# Fitting a minibinder to a trypsin-like peptidase domain

How can a helical binder grip a surface that mixes greasy side chains with exposed backbone and polar groups? It must cover the nonpolar parts while offering partners to the polar atoms it takes away from water. That is the problem posed by this site on a trypsin-like peptidase domain-containing protein from Eubacteriales.

Target sequence: MAIALPIAVDEKLVGTCFIASHHKNRIIFLSTLHHLGYGLNFKVCIPPHGGDISIPQQYPLNSCNVMEVDLIYSDPINDIAVLISKNEEQSTLCRPFLKKASDINIGDDLLMVGYPYVGLNSLLETAEKTHISALGQRLFMGNIKIEEFVISHQTYSGSSGSPVIRVSDGVICGMVRGCLALPEAISIGNMPLGTDSNITFVINSAIFEEVINQAIGGLDRC

Starting binder, 66 residues: QSIAEYPVDLVLRFLEESAARDPGAFVPTTSRDFNSLHNVALRAVRRGASDAEVFDELDAEADRLQ

This is the structural model for those sequences.
């Protein structure tokens, strides 16, 4: 059962997305907004392993089935993109039940599932153990509060958009945003927070239902 | 440029210019309200709208959010 899938923008693999919901026989995906750019064409790749990574994966994969998707809503504050399958799909892919994640706690055991190595010209899915290292809140425009949490795990550009699953109950509790080292964040007077940092920010799943509902509401008005 | 960089910048400029003209102008205090403006700007940019056309659409959306 594949929950995490590679996402491509204008024929270039950029990272990970995941199946979060469905709407009228169309699949709703979440990914991070920042790696979609000004791209016009979005595709989700369906790797042949079907989400069963308990058996060896072949790489490189020179081709895989693709599904065209549309960007229907963007949340630049939380760095969330909502995408929908262009065609009605039979539920041959998994049909995840996006449960509301209650109370996350420091030290909660997590599984990060995604495609961190999209630059290896292969579609290698990984499942990485980690834990919640910190609860965080950042401000946008000095007044808009954004909830997130921190894991202590190396992430790569392909990790962006990966679902983060709580091991205790299997519920998606977040989505990887990226490591603390943002573009242009290299500093001499402060801690350098480059792409090799173990500090990774995860978007809290608490906002996912609201964001998906806004996306679907906008779609129904079209 | 990324989707988050350009349309976000247009919304921020719109808000700054609106506040300069009218101290009572709309100011978003939630991500939902900011994102409503951003999605209007994004759709307009993708249609090839000029900055002035984008600002007209942002005015209409700000009125709706009030």
């Amino acid at each position: 059962m594949a929950i995490a899938l590679p996402i491509a923008v204008d024929e270039k693999l950029v990272g990970t997305c995941f199946i979060a919901s469905h709407h009228k026989n169309r699949i709703i995906f979440l990914s991070t907004l920042h790696h979609l750019g000004y791209g016009l064409n979005f595709k989700v790749c369906i790797p042949p392993h079907g989400g069963d990574i308990s058996i060896p994966q072949q790489y490189p994969l020179n081709s895989c089935n693709v599904m065209e998707v549309d960007l229907i809503y963007s949340d630049p504050i939380n760095d969330i993109a909502v995408l929908i399958s262009k065609n009605e799909e039979q539920s041959t892919l998994c049909r995840p039940f996006l449960k509301k994640a209650s109370d996350i706690n420091i030290g909660d055991d997590l599984l990060m599932v995604g495609y961190p190595y999209v630059g290896l010209n292969s579609l290698l899915e990984t499942a990485e153990k980690t834990h919640i290292s910190a609860l965080g809140q950042r401000l946008f425009m000095g007044n808009i509060k954004i909830e997130e949490f921190v894991i202590s795990h190396q992430t790569y550009s392909g990790s962006s958009g990966s679902p983060v699953i709580r091991v205790s109950d299997g519920v998606i509790c977040g989505m990887v945003r990226g490591c603390l080292a943002l573009p242009e964040a290299i500093s001499i007077g402060n801690m350098p927070l480059g792409t090799d940092s173990n500090i990774t920010f995860v978007i809290n799943s608490a906002i996912f239902e609201e964001v998906i509902n806004q996306a679907i509401g906008g779609l129904d008005r079209c | 440029q990324s989707i988050a960089e350009y349309p976000v910048d247009l919304v921020l400029r719109f808000l700054e210019e609106s506040a300069a003209r009218d101290p009572g102008a709309f100011v978003p205090t939630t991500s939902r309200d900011f994102n409503s403006l951003h999605n209007v700007a994004l759709r307009a940019v993708r249609r090839g709208a000029s900055d002035a056309e984008v600002f007209d659409e942002l005015d209409a959306e700000a009125d709706r959010l009030q």

All structures and outcomes here are computed, and none has been tested by experiment. Each round makes replacements in the working design, the best so far, and is compared with it. Both chains can carry a Y38, so watch which is meant.

## Round 1

What do A to M at position 4 and H to Y at position 38 do to affinity for the target?

Prediction: They raise it greatly, and both enter the working design.

In the first helix, binder A4 touches only target L33, whereas M4 also reaches H34, P76 and D79. In the second helix, binder Y38 gives up histidine's hydrogen bond to target S74 and rests against S74 and P76. Binder S2 gains a backbone hydrogen bond to target Y38, which binder L42 and R46 now touch too. Broader nonpolar coverage probably helps, though neither replacement can be credited alone.

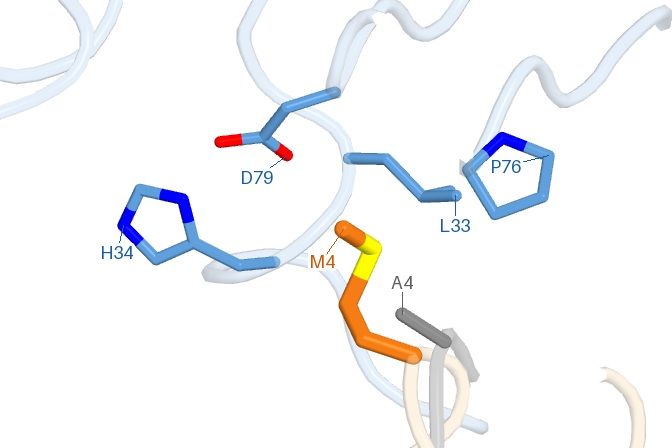
A to M at position 4, with the old side chain gray, the new one orange and target L33, H34, P76 and D79 blue. Throughout, dashed lines are the polar contacts of just the one model drawn; some don't hold up in repeat predictions, and the text doesn't count them.

## Round 2

Is binding enhanced by S to N at position 2?

Prediction: No, diminished. The working design keeps serine.

In the binder's opening loop, the backbone hydrogen bond to target Y38 disappears. N2 only grazes that residue, apparently offering nothing in exchange in this setting.

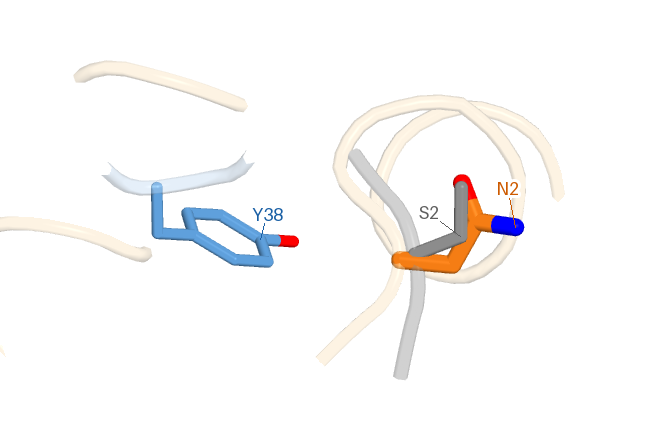
S to N at position 2, beside target Y38.

## Round 3

State whether I to L at position 3 is favourable or unfavourable for binding.

Prediction: Strongly unfavourable, so isoleucine stays.

Binder I3, in the first helix, lies against target L33, G37 and Y38. Leucine loses L33. The two are isomers, which suggests that the position of the branch matters here.

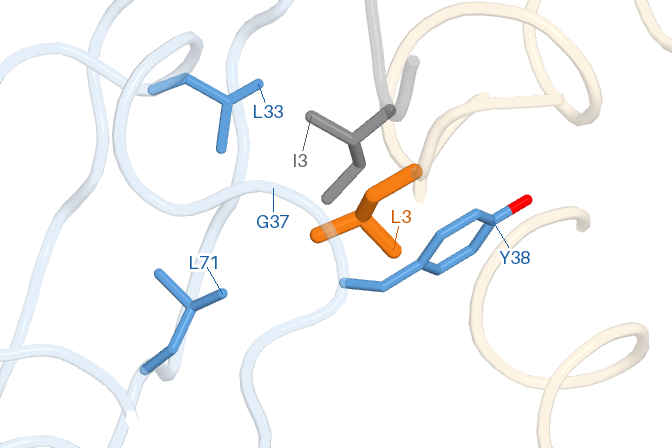
I to L at position 3, with target L33, G37, Y38 and L71.

## Round 4

Would the binder bind better or worse after Y to V at position 38?

Prediction: Much worse, and the replacement is dropped.

The binder's tyrosine covers target S74 and P76. With valine, no reliable bound arrangement emerges. A short, branched side chain probably cannot span the surface that the ring covers.

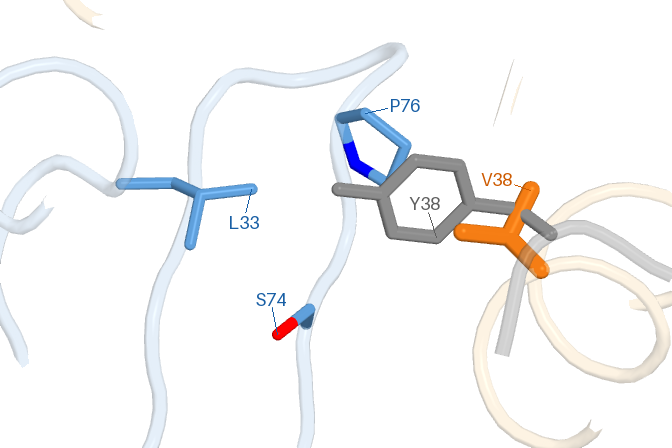
Y to V at position 38, with target L33, S74 and P76.

## Round 5

What happens to affinity with S to N at position 2, S to T at position 31 and R to Q at position 46?

Prediction: It falls sharply, and none is kept.

Binder N2 retains the backbone hydrogen bond to target Y38, and T31, in the second helix, touches target I77 as serine does. Further along that helix, Q46 loses arginine's contact with target Y38. The shorter reach is a plausible cause, but it is not tested separately.

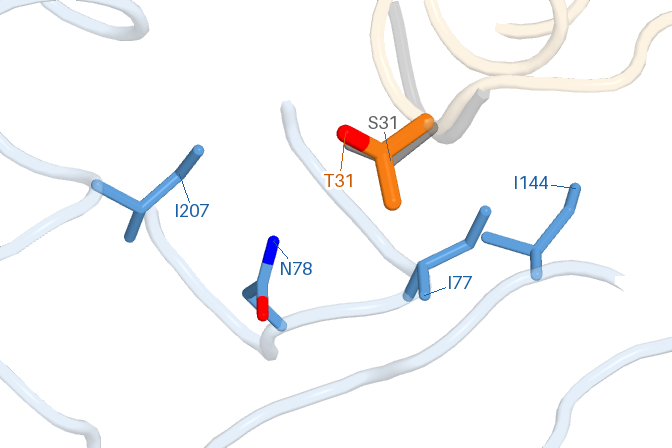
S to T at position 31, with target I77, N78, I144 and I207.

## Round 6

Does M to F at position 4 enhance binding?

Prediction: No, it greatly diminishes it. Methionine stays.

The ring keeps target L33 but trades H34, P76 and D79 for L36, G37 and L71. Neighbouring binder I3 loses target L33 and G37, and binder L42 loses target Y38. Despite new contacts from binder S2 and R32, the rigid ring seems to unsettle a fit that flexible methionine allows.

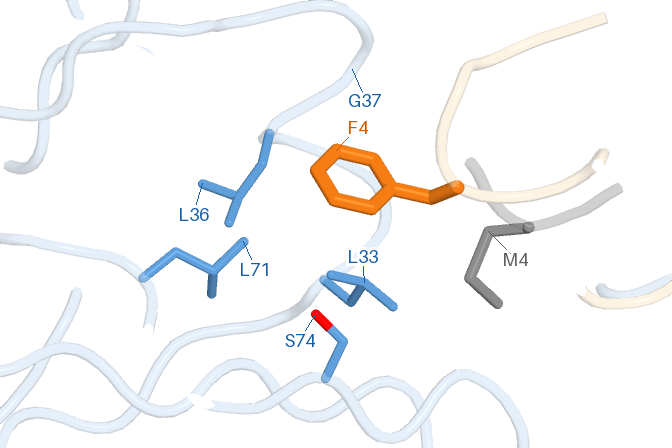
M to F at position 4, with the old binder laid onto the new pose near target L33, L36, G37 and L71.

## Round 7

Is L to F at position 15 favourable or unfavourable for binding?

Prediction: Very unfavourable, so leucine remains.

Binder L15, in the first helix, meets target M141, while phenylalanine finds no lasting partner. Binder I3 also loses target L33 and G37, hinting that the bulkier residue shifts the helix.

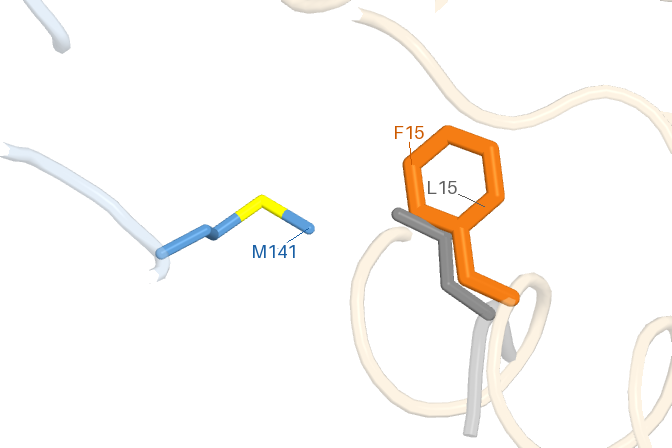
L to F at position 15, beside target M141.

## Round 8

Would binding be better or worse after Q to M at position 1, I to L at position 3 and R to N at position 46?

Prediction: Far worse, and all are discarded.

Binder position 1 only brushes target Y38 either way. L3 makes glancing contacts where isoleucine sits firmly, and N46 loses target Y38. A new hydrogen bond from binder S31 to target N78 apparently cannot compensate. The replacement at position 3 is costly alone, so the others' share is unclear.

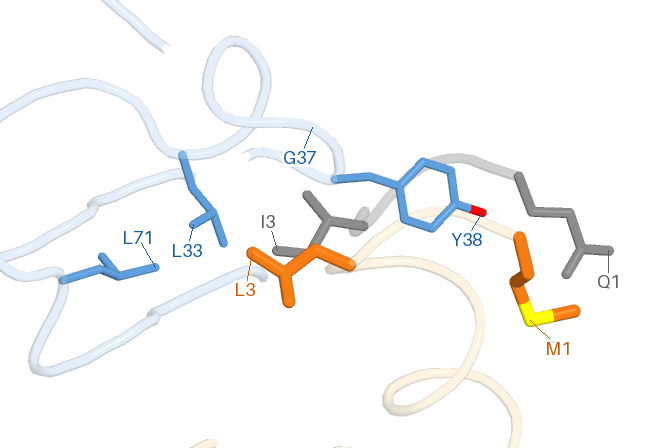
I to L at position 3 and Q to M at position 1, with target L33, G37, Y38 and L71.

## Round 9

What does L to E at position 12 do to affinity?

Prediction: It reduces it, so leucine is retained.

Binder L12, in the first helix, rests on target M141. Glutamate only skims F140 and M141, whose nonpolar side chains are probably poor company for a charge.

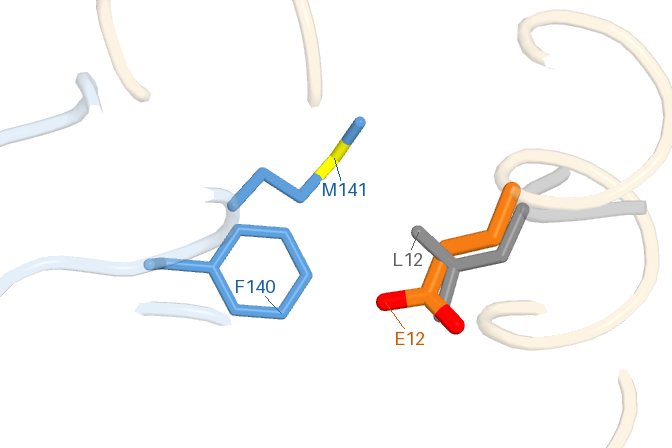
L to E at position 12, with target F140 and M141.

## Round 10

Is binding enhanced by S to L at position 2 with L to F at position 15?

Prediction: No, much diminished. Neither is adopted.

Binder L2 loses the backbone hydrogen bond to target Y38, F15 scarcely reaches target M141, and M4 slips off target P76 and D79. As round 7 suggests, F15 could be enough to explain the drop.

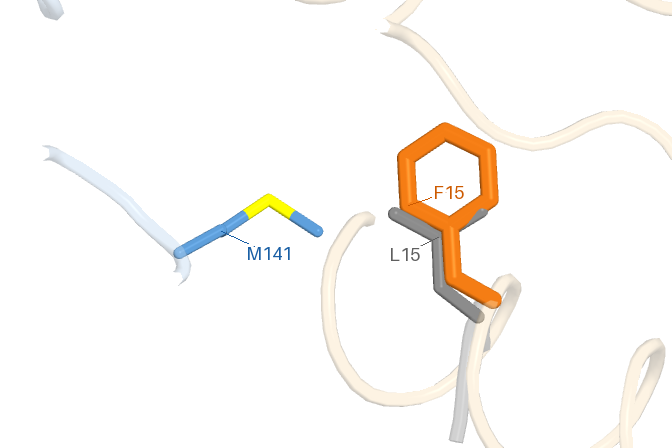
L to F at position 15, next to target M141.

## Round 11

State whether S to F at position 2, M to Y at position 4 and N to L at position 35 together favour binding.

Prediction: They are strongly unfavourable, and the working design stands.

Binder F2 lies on target G37 and Y38 without the backbone hydrogen bond. Y4 keeps target L33 but moves toward L71 and S74, and binder I3 loses its packing. In the second helix, L35 touches target D75 and I77 but cannot hydrogen-bond to D75 as asparagine does. Any of these losses could contribute.

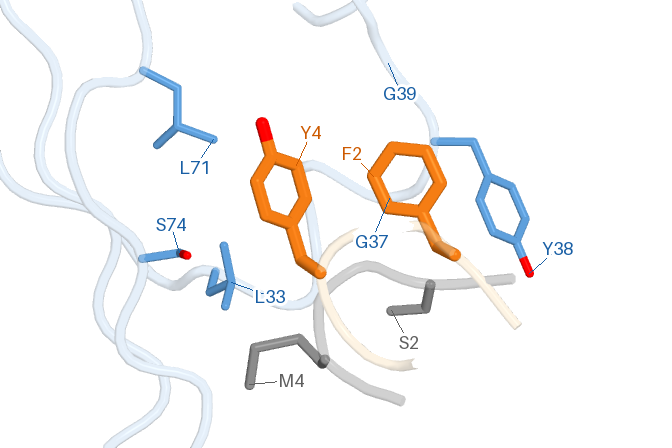
M to Y at position 4 and S to F at position 2, with the old binder laid onto the new pose near target L33, G37, Y38 and L71.

## Round 12

Would the binder bind better or worse after S to N at position 2, V to F at position 8 and S to T at position 31?

Prediction: Better, and all three join the working design.

Binder N2 now hydrogen-bonds to target Y38 and the backbone of H34. In the first helix, F8 adds target F140 to valine's contact with P76, while T31 adds target I144 to I77. Binder I3 loses target L33 and Y38 but forms a backbone-to-backbone hydrogen bond with G37. Since N2 and T31 also appear in a losing variant, the ring is a tempting explanation, but only the combination is shown to help.

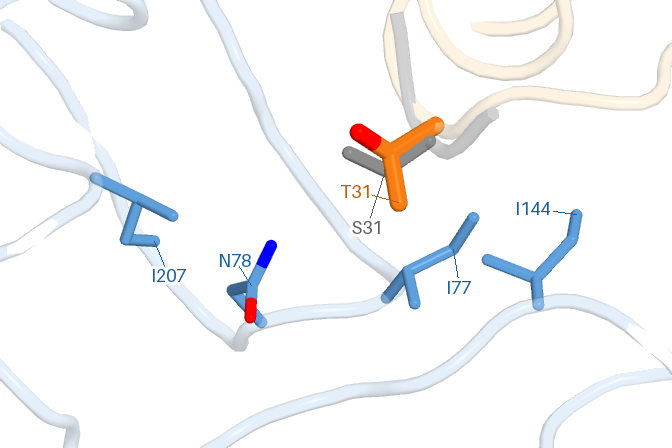
S to T at position 31, among target I77, N78, I144 and I207.

## Round 13

What does F to Q at position 8 do to affinity?

Prediction: It reduces it greatly, so phenylalanine stays.

Glutamine makes only faint contact with target P76 and F140, and binder N2 loses its hydrogen bonds. The ring probably suits this nonpolar patch and may also steady the binder's opening loop.

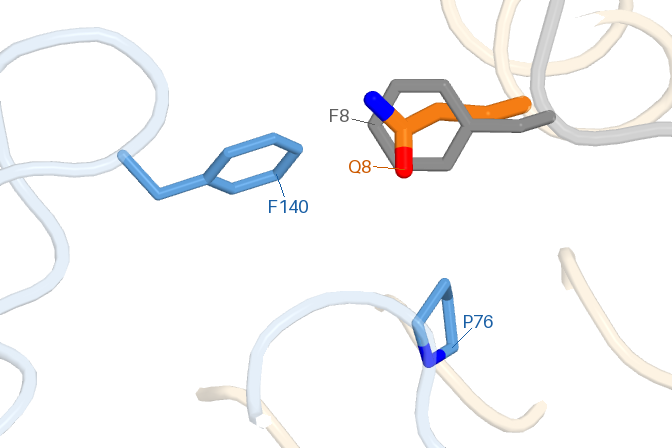
F to Q at position 8, with target P76 and F140.

## Round 14

Is binding enhanced by P to V at position 7?

Prediction: Yes, enhanced. Valine enters the working design.

Neither residue holds a lasting contact with the target. Binder F34 gains target P76, while binder I3 loses target G39 and binder M4 loses target L71, so the contacts offer no clear explanation. Removing proline may let the first helix settle differently.

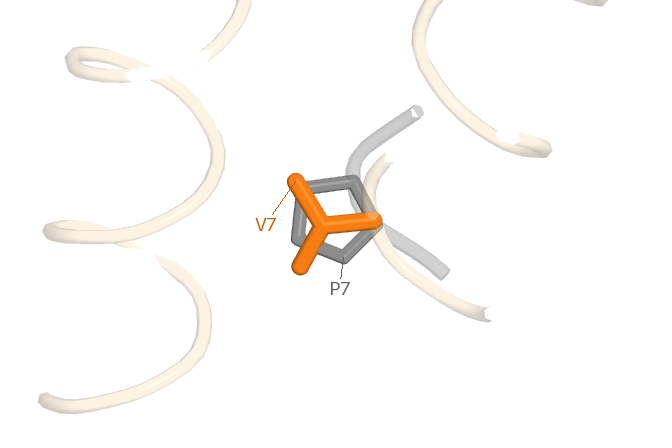
P to V at position 7, with no target residue close enough to draw.

## Round 15

Are N to K at position 35, Y to D at position 38 and L to E at position 42 favourable or unfavourable for binding?

Prediction: Highly unfavourable, and none is carried forward.

In the working design, binder N35 hydrogen-bonds to target Y73 and D75, binder Y38 covers target L33, S74 and P76, and binder L42 grazes target L71 and S74. With charges at these second-helix positions, no dependable pose is found. Losing the ring may suffice, as in round 4.

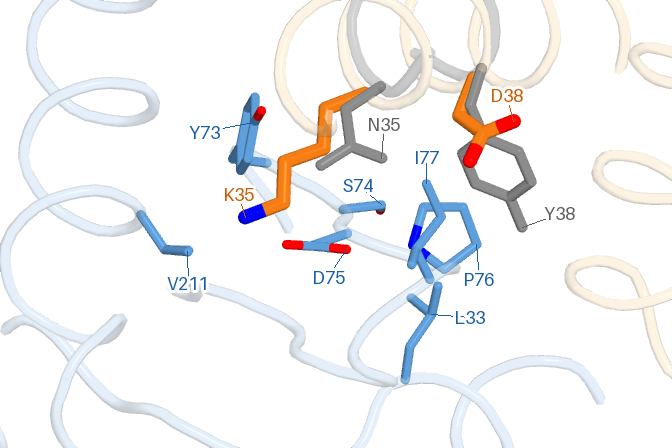
N to K at position 35 and Y to D at position 38, laid onto the earlier design's pose near target Y73, S74, D75 and P76.

## Round 16

Would binding be better or worse after M to Q at position 4 and R to T at position 32?

Prediction: Worse, so both are set aside.

Binder Q4 keeps target L33 and G37 but loses L36. In the second helix, T32 keeps target Q214 and adds a hydrogen bond to E210. Elsewhere, binder Y38 loses target L33, and binder R46 loses its hydrogen bond to the target L40 backbone. A polar amide may suit the leucines poorly, though the replacements are not separated.

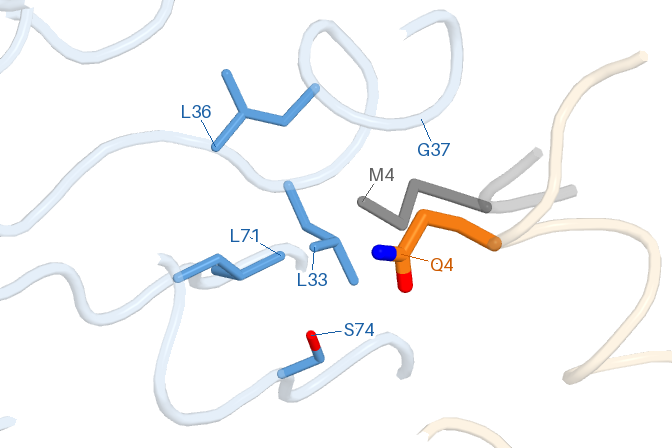
M to Q at position 4, with target L33, L36, G37, L71 and S74.

## Round 17

What does I to L at position 3 do to the affinity of the present working design?

Prediction: It lowers it sharply, and isoleucine is kept.

Leucine touches target Y38 but loses both the packing and the backbone hydrogen bond with G37. Binder N2 loses its hydrogen bonds, and M4 leaves target G37. Isoleucine's shape seems to position this whole segment.

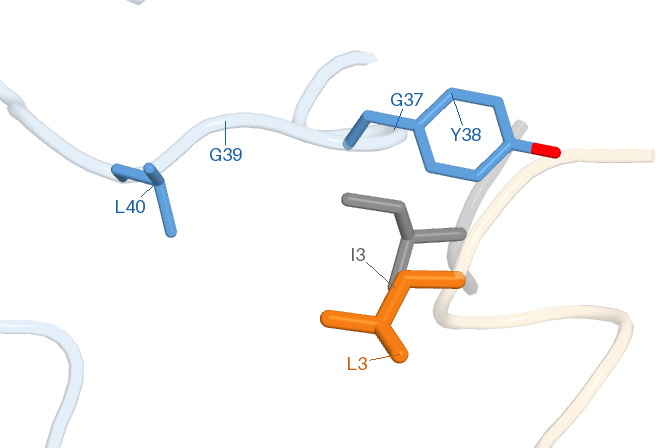
I to L at position 3, with target G37, Y38, G39 and L40.

## What this target wants

The best design comes from round 14 and is predicted to bind far better than the start, with a confidently modelled interface. Its new residues are N2, M4, V7, F8, T31 and Y38.

Final sequence: QNIMEYVFDLVLRFLEESAARDPGAFVPTTTRDFNSLYNVALRAVRRGASDAEVFDELDAEADRLQ

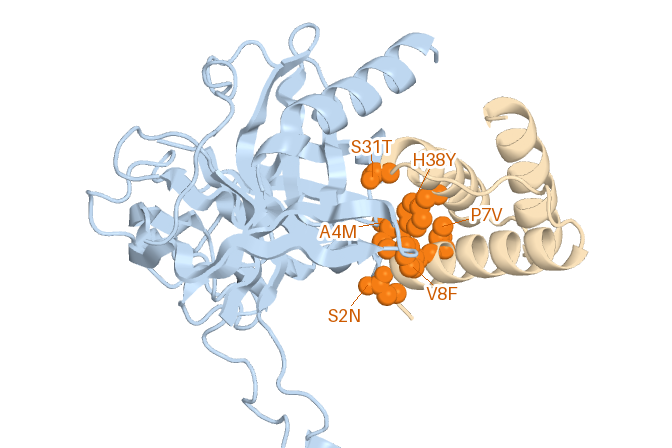
The final complex, with the target pale blue, the binder pale orange and side chains that differ from the start as orange spheres.

At the binder's front end, the predictions favor isoleucine at position 3 against target G37 and flexible, nonpolar methionine at 4 against target L33 and L36. Asparagine at 2 adds hydrogen bonds, but is favored only alongside binder F8 and T31. Valine is preferred to proline at 7, without touching the target steadily.

Around target P76, they favor aromatic rings at binder positions 8 and 38. Binder F34, never varied, covers target P76, I77, F140 and M141, with binder T31 also on I77. The modelled polar links run from binder N35 to target Y73 and D75, binder N39 to the target S74 backbone, and binder R46 to the target L40 backbone, though none is tested alone.

The predictions argue against leucine at binder position 3, rings at 4 or 15, glutamine at 8, glutamate at 12 and valine at 38. Combinations that shorten binder R46 or replace N35 also fare poorly. Overall, they favor closely fitted nonpolar side chains that leave the neighbouring hydrogen bonds in place.